Biochemist: How does a minibinder grip a helical surface where leucines, isoleucines and valines lie among charged side chains? It has to cover the greasy parts without burying a charge unpaired. That is the problem on GrpE from Candidatus Woykebacteria.

The target sequence is: MALRVSKNKEKIQGLEHQLKRALADYANLQKRIESERERIVTLGEATVITKLLPVFDTLESLKKLANEESCLNILKGLELSLEQFKKILKEEGVEEIETAGHFDPQVHEAVEIVEGQVDNKIVELVEKGFRIGERILRPARVKVTKKQMEPLHTPN

The starting binder is: SRRERRRYAARLRRLLREFERSGRPERNQRIFRKLFDAIMESVAENGDAEVLRVLADAFQRPYDALV

This is the structural model for those sequences.
Amino acid sequence: MALRVSKNKEKIQGLEHQLKRALADYANLQKRIESERERIVTLGEATVITKLLPVFDTLESLKKLANEESCLNILKGLELSLEQFKKILKEEGVEEIETAGHFDPQVHEAVEIVEGQVDNKIVELVEKGFRIGERILRPARVKVTKKQMEPLHTPN
Amino acid sequence: SRRERRRYAARLRRLLREFERSGRPERNQRIFRKLFDAIMESVAENGDAEVLRVLADAFQRPYDALV
């Protein structure tokens, strides 16, 4: 009688331990699922923004053309659209990648190398780059300097 | 022309509606709509058919990539 009751009590305690562990594991899994869900939604937002950056580039090109041709009514509309587009990007945490200074291959793309007095200095912005924190949506495309653009010898 | 303006504006509105039916999270749809509305509000008042055509073409690429 006493030994059998003690053995059942040990079984109950073992099952209670397993249940508490399973509940803790479930709670941890729920936390991970919510974190992954937020990450996936944030990634999807970045993807939408990134896919729409060419539309921003198109608006800038249209604005430049309208300004050069003195199409003042169209120009005003394009300026307002660009201002709102930039405002929305800023509200979403999107920042333009800085291009004053030296070339950084992590955030810049060199599309042309020109002769200069120092290596790897950015001299022209070709296409704006954008990021959200450390996430690069697209790199800034730039022209950079190099002291010697071509090798003096081409051994063959 | 005025007919071409309506055609490209209708095409742009169709792209937005199809994106909203894409099943993406509400936050992603909201961003797309905000950016779309920023363009349409200003361009609808002052854009001509050529501007609307260029923008419709520019929006088509992201739409195809997202759906």
């Amino acid at each position: 009688m006493a030994l059998r009751v003690s053995k059942n009590k040990e079984k109950i305690q073992g099952l209670e331990h397993q249940l508490k562990r399973a509940l803790a594991d479930y709670a941890n899994l729920q936390k991970r699922i919510e974190s992954e869900r937020e990450r996936i939604v944030t990634l999807g937002e970045a993807t939408v923004i990134t896919k729409l950056l060419p539309v921003f580039d198109t608006l800038e090109s249209l604005k430049k053309l309208a300004n050069e041709e003195s199409c003042l009514n169209i120009l005003k509309g394009l300026e307002l659209s660009l201002e709102q587009f930039k405002k929305i990007l800023k509200e979403e945490g999107v920042e333009e990648i800085e291009t004053a200074g030296h070339f950084d291959p992590q955030v810049h793309e060199a599309v042309e190398i020109v002769e200069g007095q120092v290596d790897n200095k950015i001299v022209e912005l070709v296409e704006k780059g954008f990021r959200i924190g450390e996430r690069i949506l697209r790199p800034a495309r730039v022209k950079v300097t190099k002291k010697q653009m071509e090798p003096l010898h081409t051994p063959n | 022309s005025r007919r071409e303006r309506r055609r490209y504006a209708a095409r742009l509105r169709r792209l937005l509606r199809e994106f909203e039916r894409s099943g993406r999270p509400e936050r992603n749809q909201r961003i797309f709509r905000k950016l779309f509305d920023a363009i349409m509000e200003s361009v609808a008042e002052n854009g001509d058919a050529e501007v609307l055509r260029v923008l419709a073409d520019a929006f088509q690429r992201p739409y195809d990539a997202l759906v």

Structural biologist: Every structure and binding effect we discuss is a computed prediction, with no measurement behind it. The binder meets the target mainly through its second and third helices. Each design is compared with the incumbent, the best so far.

Biochemist: What happens with I31K and N46S together?

Structural biologist: Predicted affinity decreases sharply, and no reliable binding arrangement emerges. Binder Ile31, on helix 2, lay against target Glu45, Ile49 and Glu92, while loop residue Asn46 hardly reached the target. Burying lysine's charge beside Ile49 may be costly, but the two mutations cannot be separated.

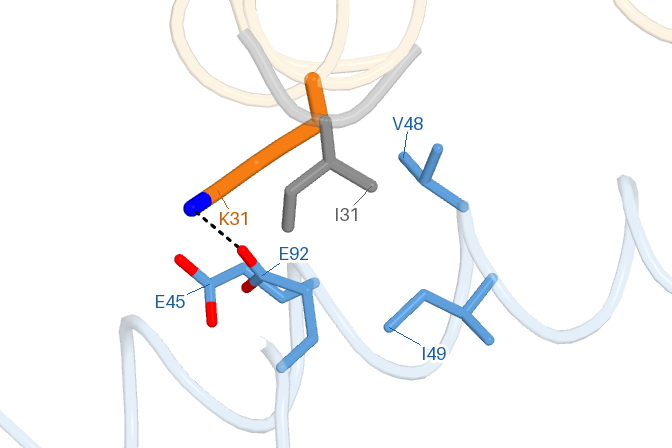
I31K near target Glu45, Val48, Ile49 and Glu92, with the old side chain gray, the new one orange and target residues blue. Only one of the repeated predictions is pictured each time, with dashes for its possible hydrogen bonds; the text counts only contacts that most of the models share.

Biochemist: And V54D, on helix 3?

Structural biologist: It is computed to be unfavorable. Valine rested on target Leu62, whereas aspartate only grazes that residue and Thr58. A carboxylate is probably a poor cover for leucine.

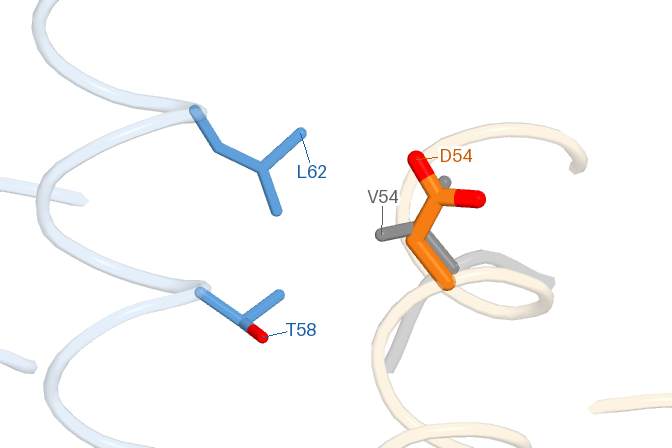
V54D beside target Thr58 and Leu62.

Biochemist: What about S42T, on helix 2?

Structural biologist: Predicted affinity holds steady. Serine sat against target Gly77 and Ser81. Threonine hydrogen-bonds to Ser81 and the Gly77 backbone and touches Leu80, yet these contacts bring no clear gain.

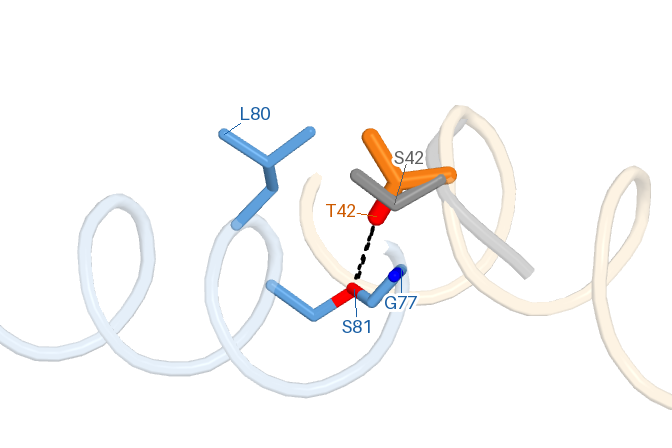
S42T with target Gly77, Leu80 and Ser81.

Biochemist: How does I31L fare?

Structural biologist: Predicted affinity increases, making this the incumbent. Leucine keeps isoleucine's contacts with target Glu45, Ile49 and Glu92 and adds Val48. Branching farther from the backbone seems to suit this patch, even though binder Lys34 loses its salt bridge to target Glu92.

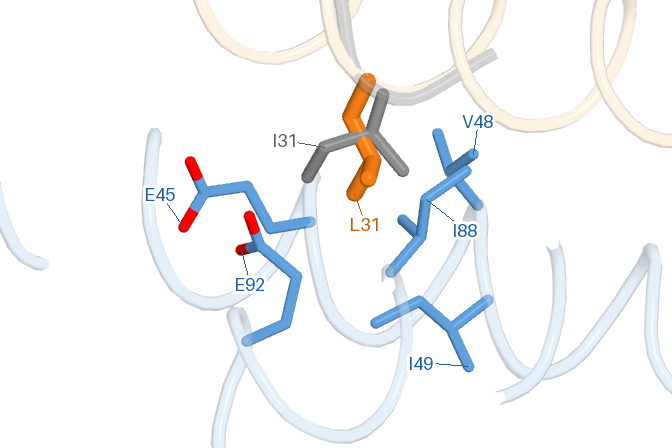
I31L among target Glu45, Val48, Ile49, Ile88 and Glu92.

Biochemist: What does K34R do, a turn along that helix?

Structural biologist: It is computed to be neutral. Arginine lies on target Ile88 as lysine did, and adds salt bridges to Glu91 and Glu92. Water competes for exposed charges, which may explain the lack of benefit.

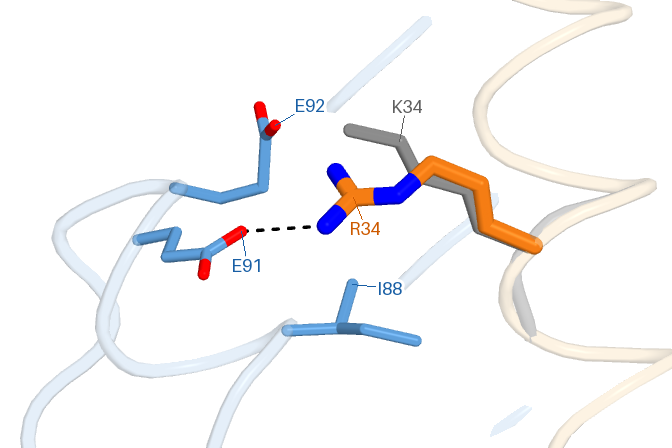
K34R with target Ile88, Glu91 and Glu92.

Biochemist: Suppose R27F is combined with A38H.

Structural biologist: The pair is computed to be strongly unfavorable, leaving no trustworthy model of the complex. On helix 2, Arg27 formed salt bridges with target Glu38 and Glu45, while Ala38 touched target Gln84 and hydrogen-bonded through its backbone to Ser81. Lost charge pairing or crowding by either ring could be responsible.

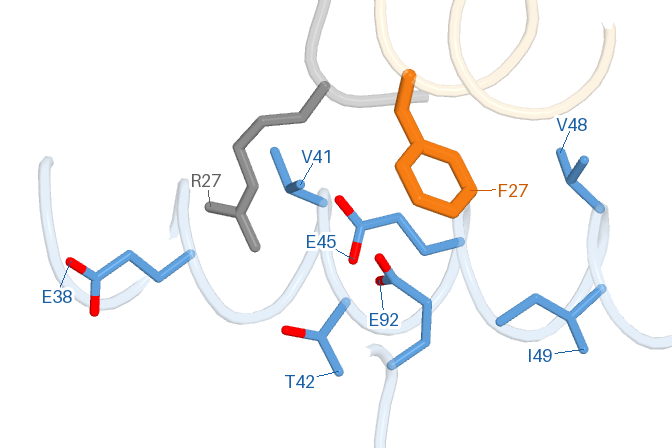
R27F near target Glu38, Val41, Glu45 and Val48.

Biochemist: And N28E with L35I, both on helix 2?

Structural biologist: Together they are computed to be favorable, and they join I31L in the incumbent. Asn28 touched only target Gly44, while glutamate also reaches Glu45 and Val48, perhaps through its longer chain. Ile35 keeps leucine's hydrophobic partners, target Leu52, Phe85 and Ile88. Nearby, binder Ile39 regains contact with target Leu59. Neither mutation can be credited alone.

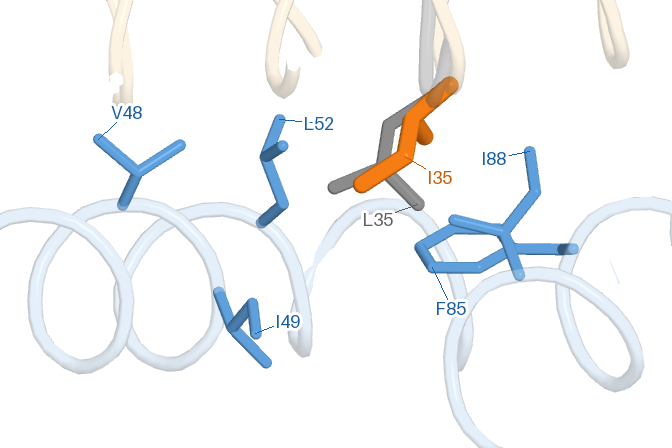
L35I facing target Leu52, Phe85 and Ile88.

Biochemist: What does K34R do in this background?

Structural biologist: Predicted affinity is essentially unchanged. Lysine here already pairs with target Glu91 and rests on Ile88. Arginine adds Glu92, but that extra bridge appears to be worth little.

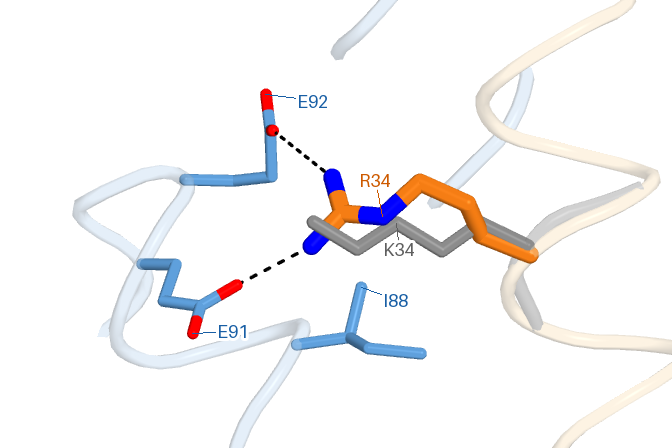
K34R beside target Ile88, Glu91 and Glu92.

Biochemist: How about R27I with I39Q?

Structural biologist: There is a large decrease in predicted affinity. Ile27 cannot make arginine's salt bridge to target Glu45. On helix 2, Ile39 nestled against target Leu59 and Phe85, which glutamine scarcely meets. A polar amide on that greasy patch is a plausible cause, though this design does not isolate it.

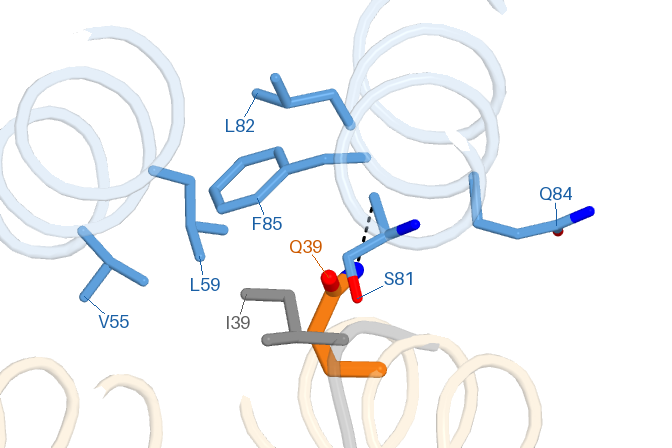
I39Q near target Leu59, Ser81 and Phe85.

Biochemist: What comes of A10R, on helix 1?

Structural biologist: The mutation is computed to be neutral. Neither alanine nor arginine makes lasting contact with the target, so the new charge has no partner there.

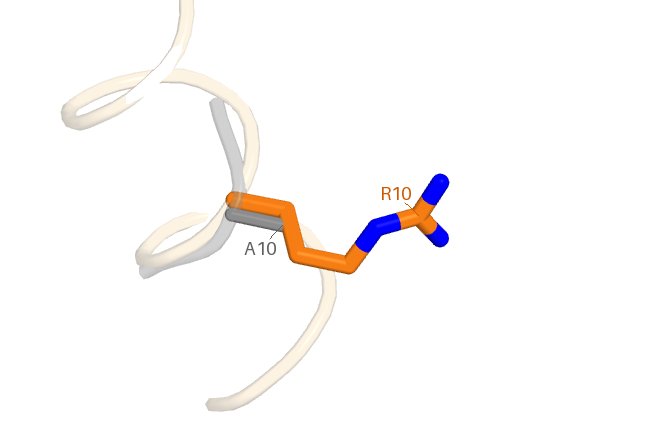
A10R, with no target residue close enough to draw.

Biochemist: And S42T on the present incumbent?

Structural biologist: Predicted affinity stays about level. Serine already touches target Gly77 and Leu80, and threonine again adds hydrogen bonds to Gly77 and Ser81. These may merely replace bonds to water.

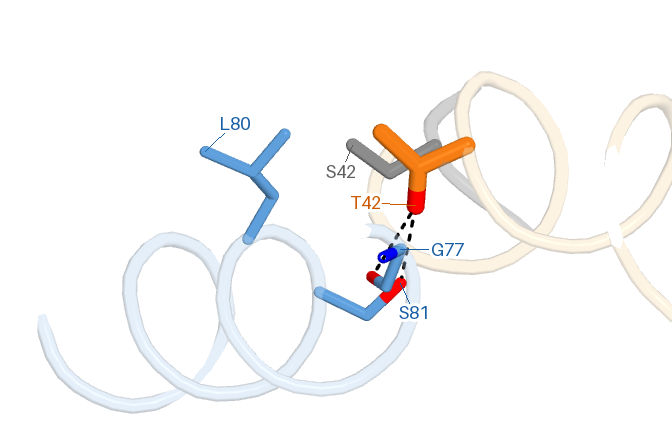
S42T against target Gly77, Leu80 and Ser81.

Biochemist: What about N46D, in the loop?

Structural biologist: It leaves predicted affinity much as it was. Asparagine brushed target Asn73, Ile74 and Gly77, and aspartate brushes the first two. So peripheral a position apparently tolerates a charge.

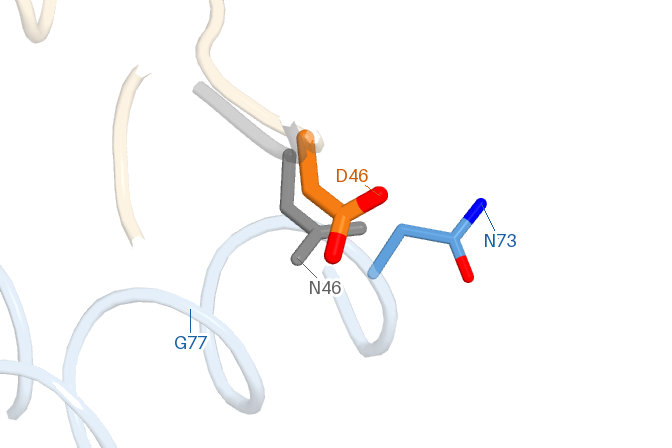
N46D near target Asn73 and Gly77.

Biochemist: How does R27Q compare?

Structural biologist: It is computed to make little difference. Glutamine still lies against target Glu45 but gives up the salt bridge. That bridge therefore looks dispensable, and its loss alone is unlikely to explain the R27I and I39Q result.

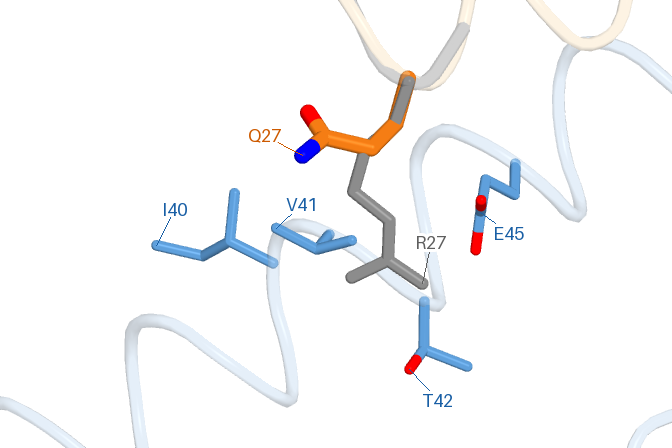
R27Q with target Ile40, Val41, Thr42 and Glu45.

Biochemist: And V54I?

Structural biologist: Predicted affinity hardly moves. Isoleucine covers target Leu62 as valine did. Taken with the aspartate result, this suggests that nonpolar character matters here more than an extra carbon.

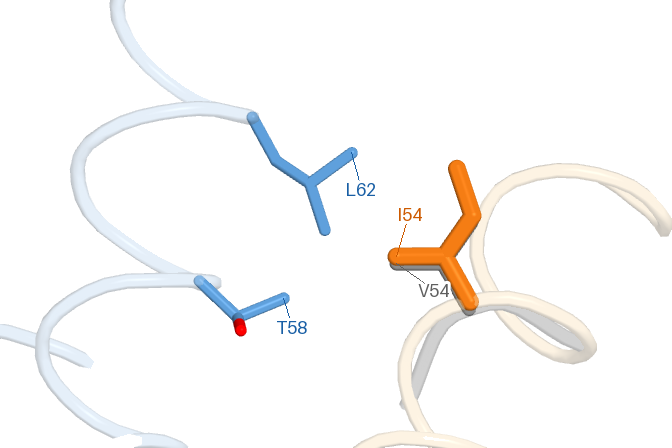
V54I beside target Thr58 and Leu62.

Biochemist: What follows from A58I, a turn farther along helix 3?

Structural biologist: Predicted affinity decreases steeply, and the binder finds no dependable placement. Alanine's methyl group fitted against target Val55 and Thr58. The likely explanation is that a bulky, branched side chain has no room between these helices.

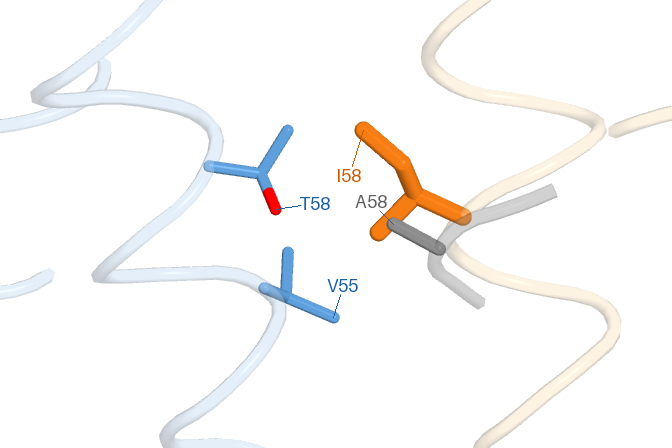
A58I facing target Val55 and Thr58.

Biochemist: What about A38N?

Structural biologist: It is computed to be about neutral. Alanine now only skims the target, whereas asparagine touches target Gln84 and hydrogen-bonds to the side chain and backbone of Ser81. Binder Ile39 loses its own bond to that serine, so the gains may be offset.

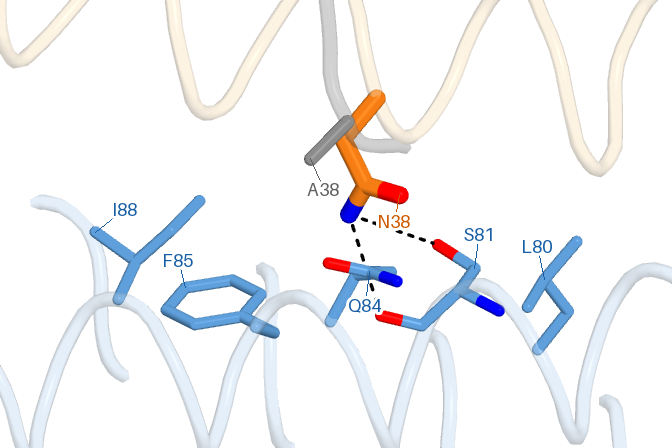
A38N near target Leu80, Ser81, Gln84 and Phe85.

Biochemist: And L55Y, on helix 3?

Structural biologist: That mutation is computed to be unfavorable. Tyrosine keeps leucine's contacts with target Leu59 and Leu62 and even adds Leu78, so the contacts do not explain the loss. Its rigid ring or polar hydroxyl may sit poorly among leucines.

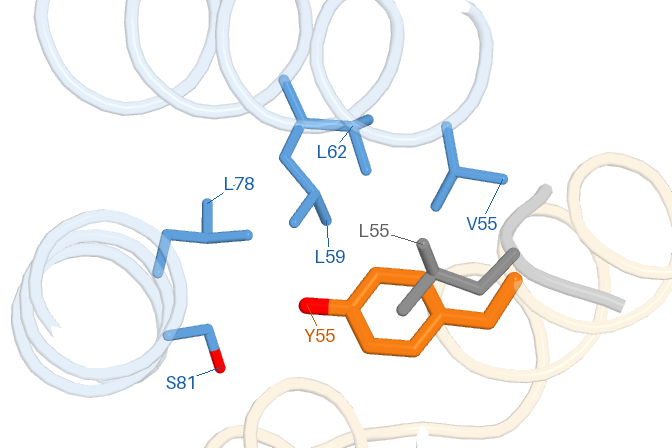
L55Y among target Val55, Leu59, Leu62 and Leu78.

Biochemist: What does P62A do?

Structural biologist: It increases predicted affinity and is kept. Proline, in helix 3, pressed on target Lys51 and Leu52, while alanine only grazes them and Val55. Binder Leu66 gains contact with target Thr47. Alanine restores a backbone NH that proline lacks, so the benefit may come from a better-formed helix.

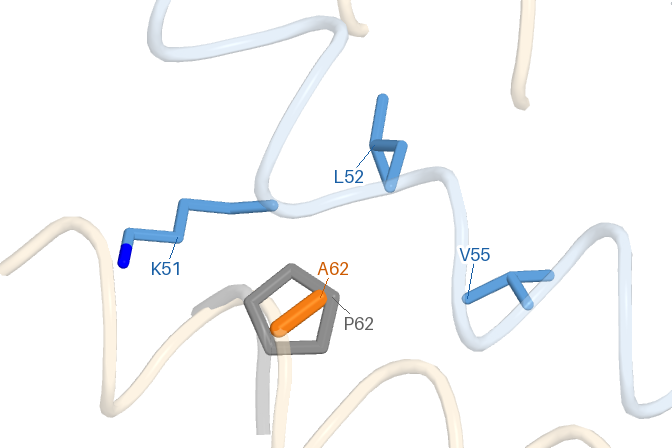
P62A near target Lys51, Leu52 and Val55.

Biochemist: Which design is best overall?

Structural biologist: The one carrying N28E, I31L, L35I and P62A. Its predicted affinity is far above the starting binder's, and its interface is modelled with confidence.

Its sequence is: SRRERRRYAARLRRLLREFERSGRPEREQRLFRKIFDAIMESVAENGDAEVLRVLADAFQRAYDALV

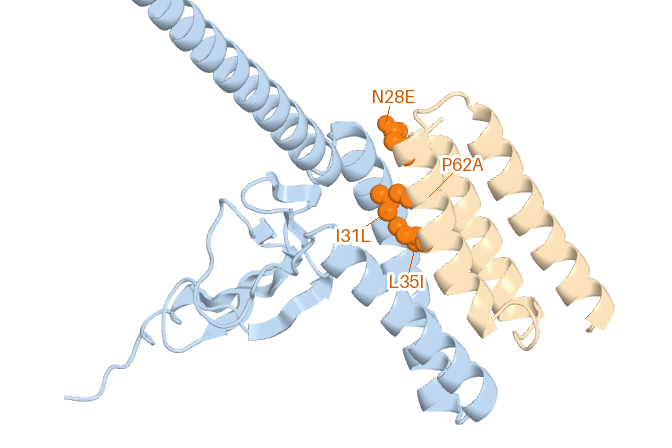
The final complex, with the target pale blue, the binder pale orange and side chains that differ from the start as orange spheres.

Biochemist: So what does this target want from a binder?

Structural biologist: The predictions favor a well-fitted hydrophobic face. On helix 2, binder Leu31, Phe32, Ile35 and Ile39 cover target Val48, Ile49, Leu52, Leu59, Phe85 and Ile88. On helix 3, they favor valine or isoleucine at 54 and leucine at 55 against target Leu62, a small residue at 58, and alanine over proline at 62. Binder Phe59 and Leu66 extend that face across target Val55, Leu52 and Val48.

The binder's rim is more forgiving. Position 27 accepts arginine or glutamine, 34 lysine or arginine, 38 alanine or asparagine, and 42 serine or threonine, with extra salt bridges and hydrogen bonds bringing no clear predicted gain. Glu28 is favored in company with Ile35. The models argue against aspartate at 54, tyrosine at 55 and bulk at 58. On the weaker evidence of paired mutations, they also discourage charged or polar side chains at 31 and 39, and rings at 27 and 38 together.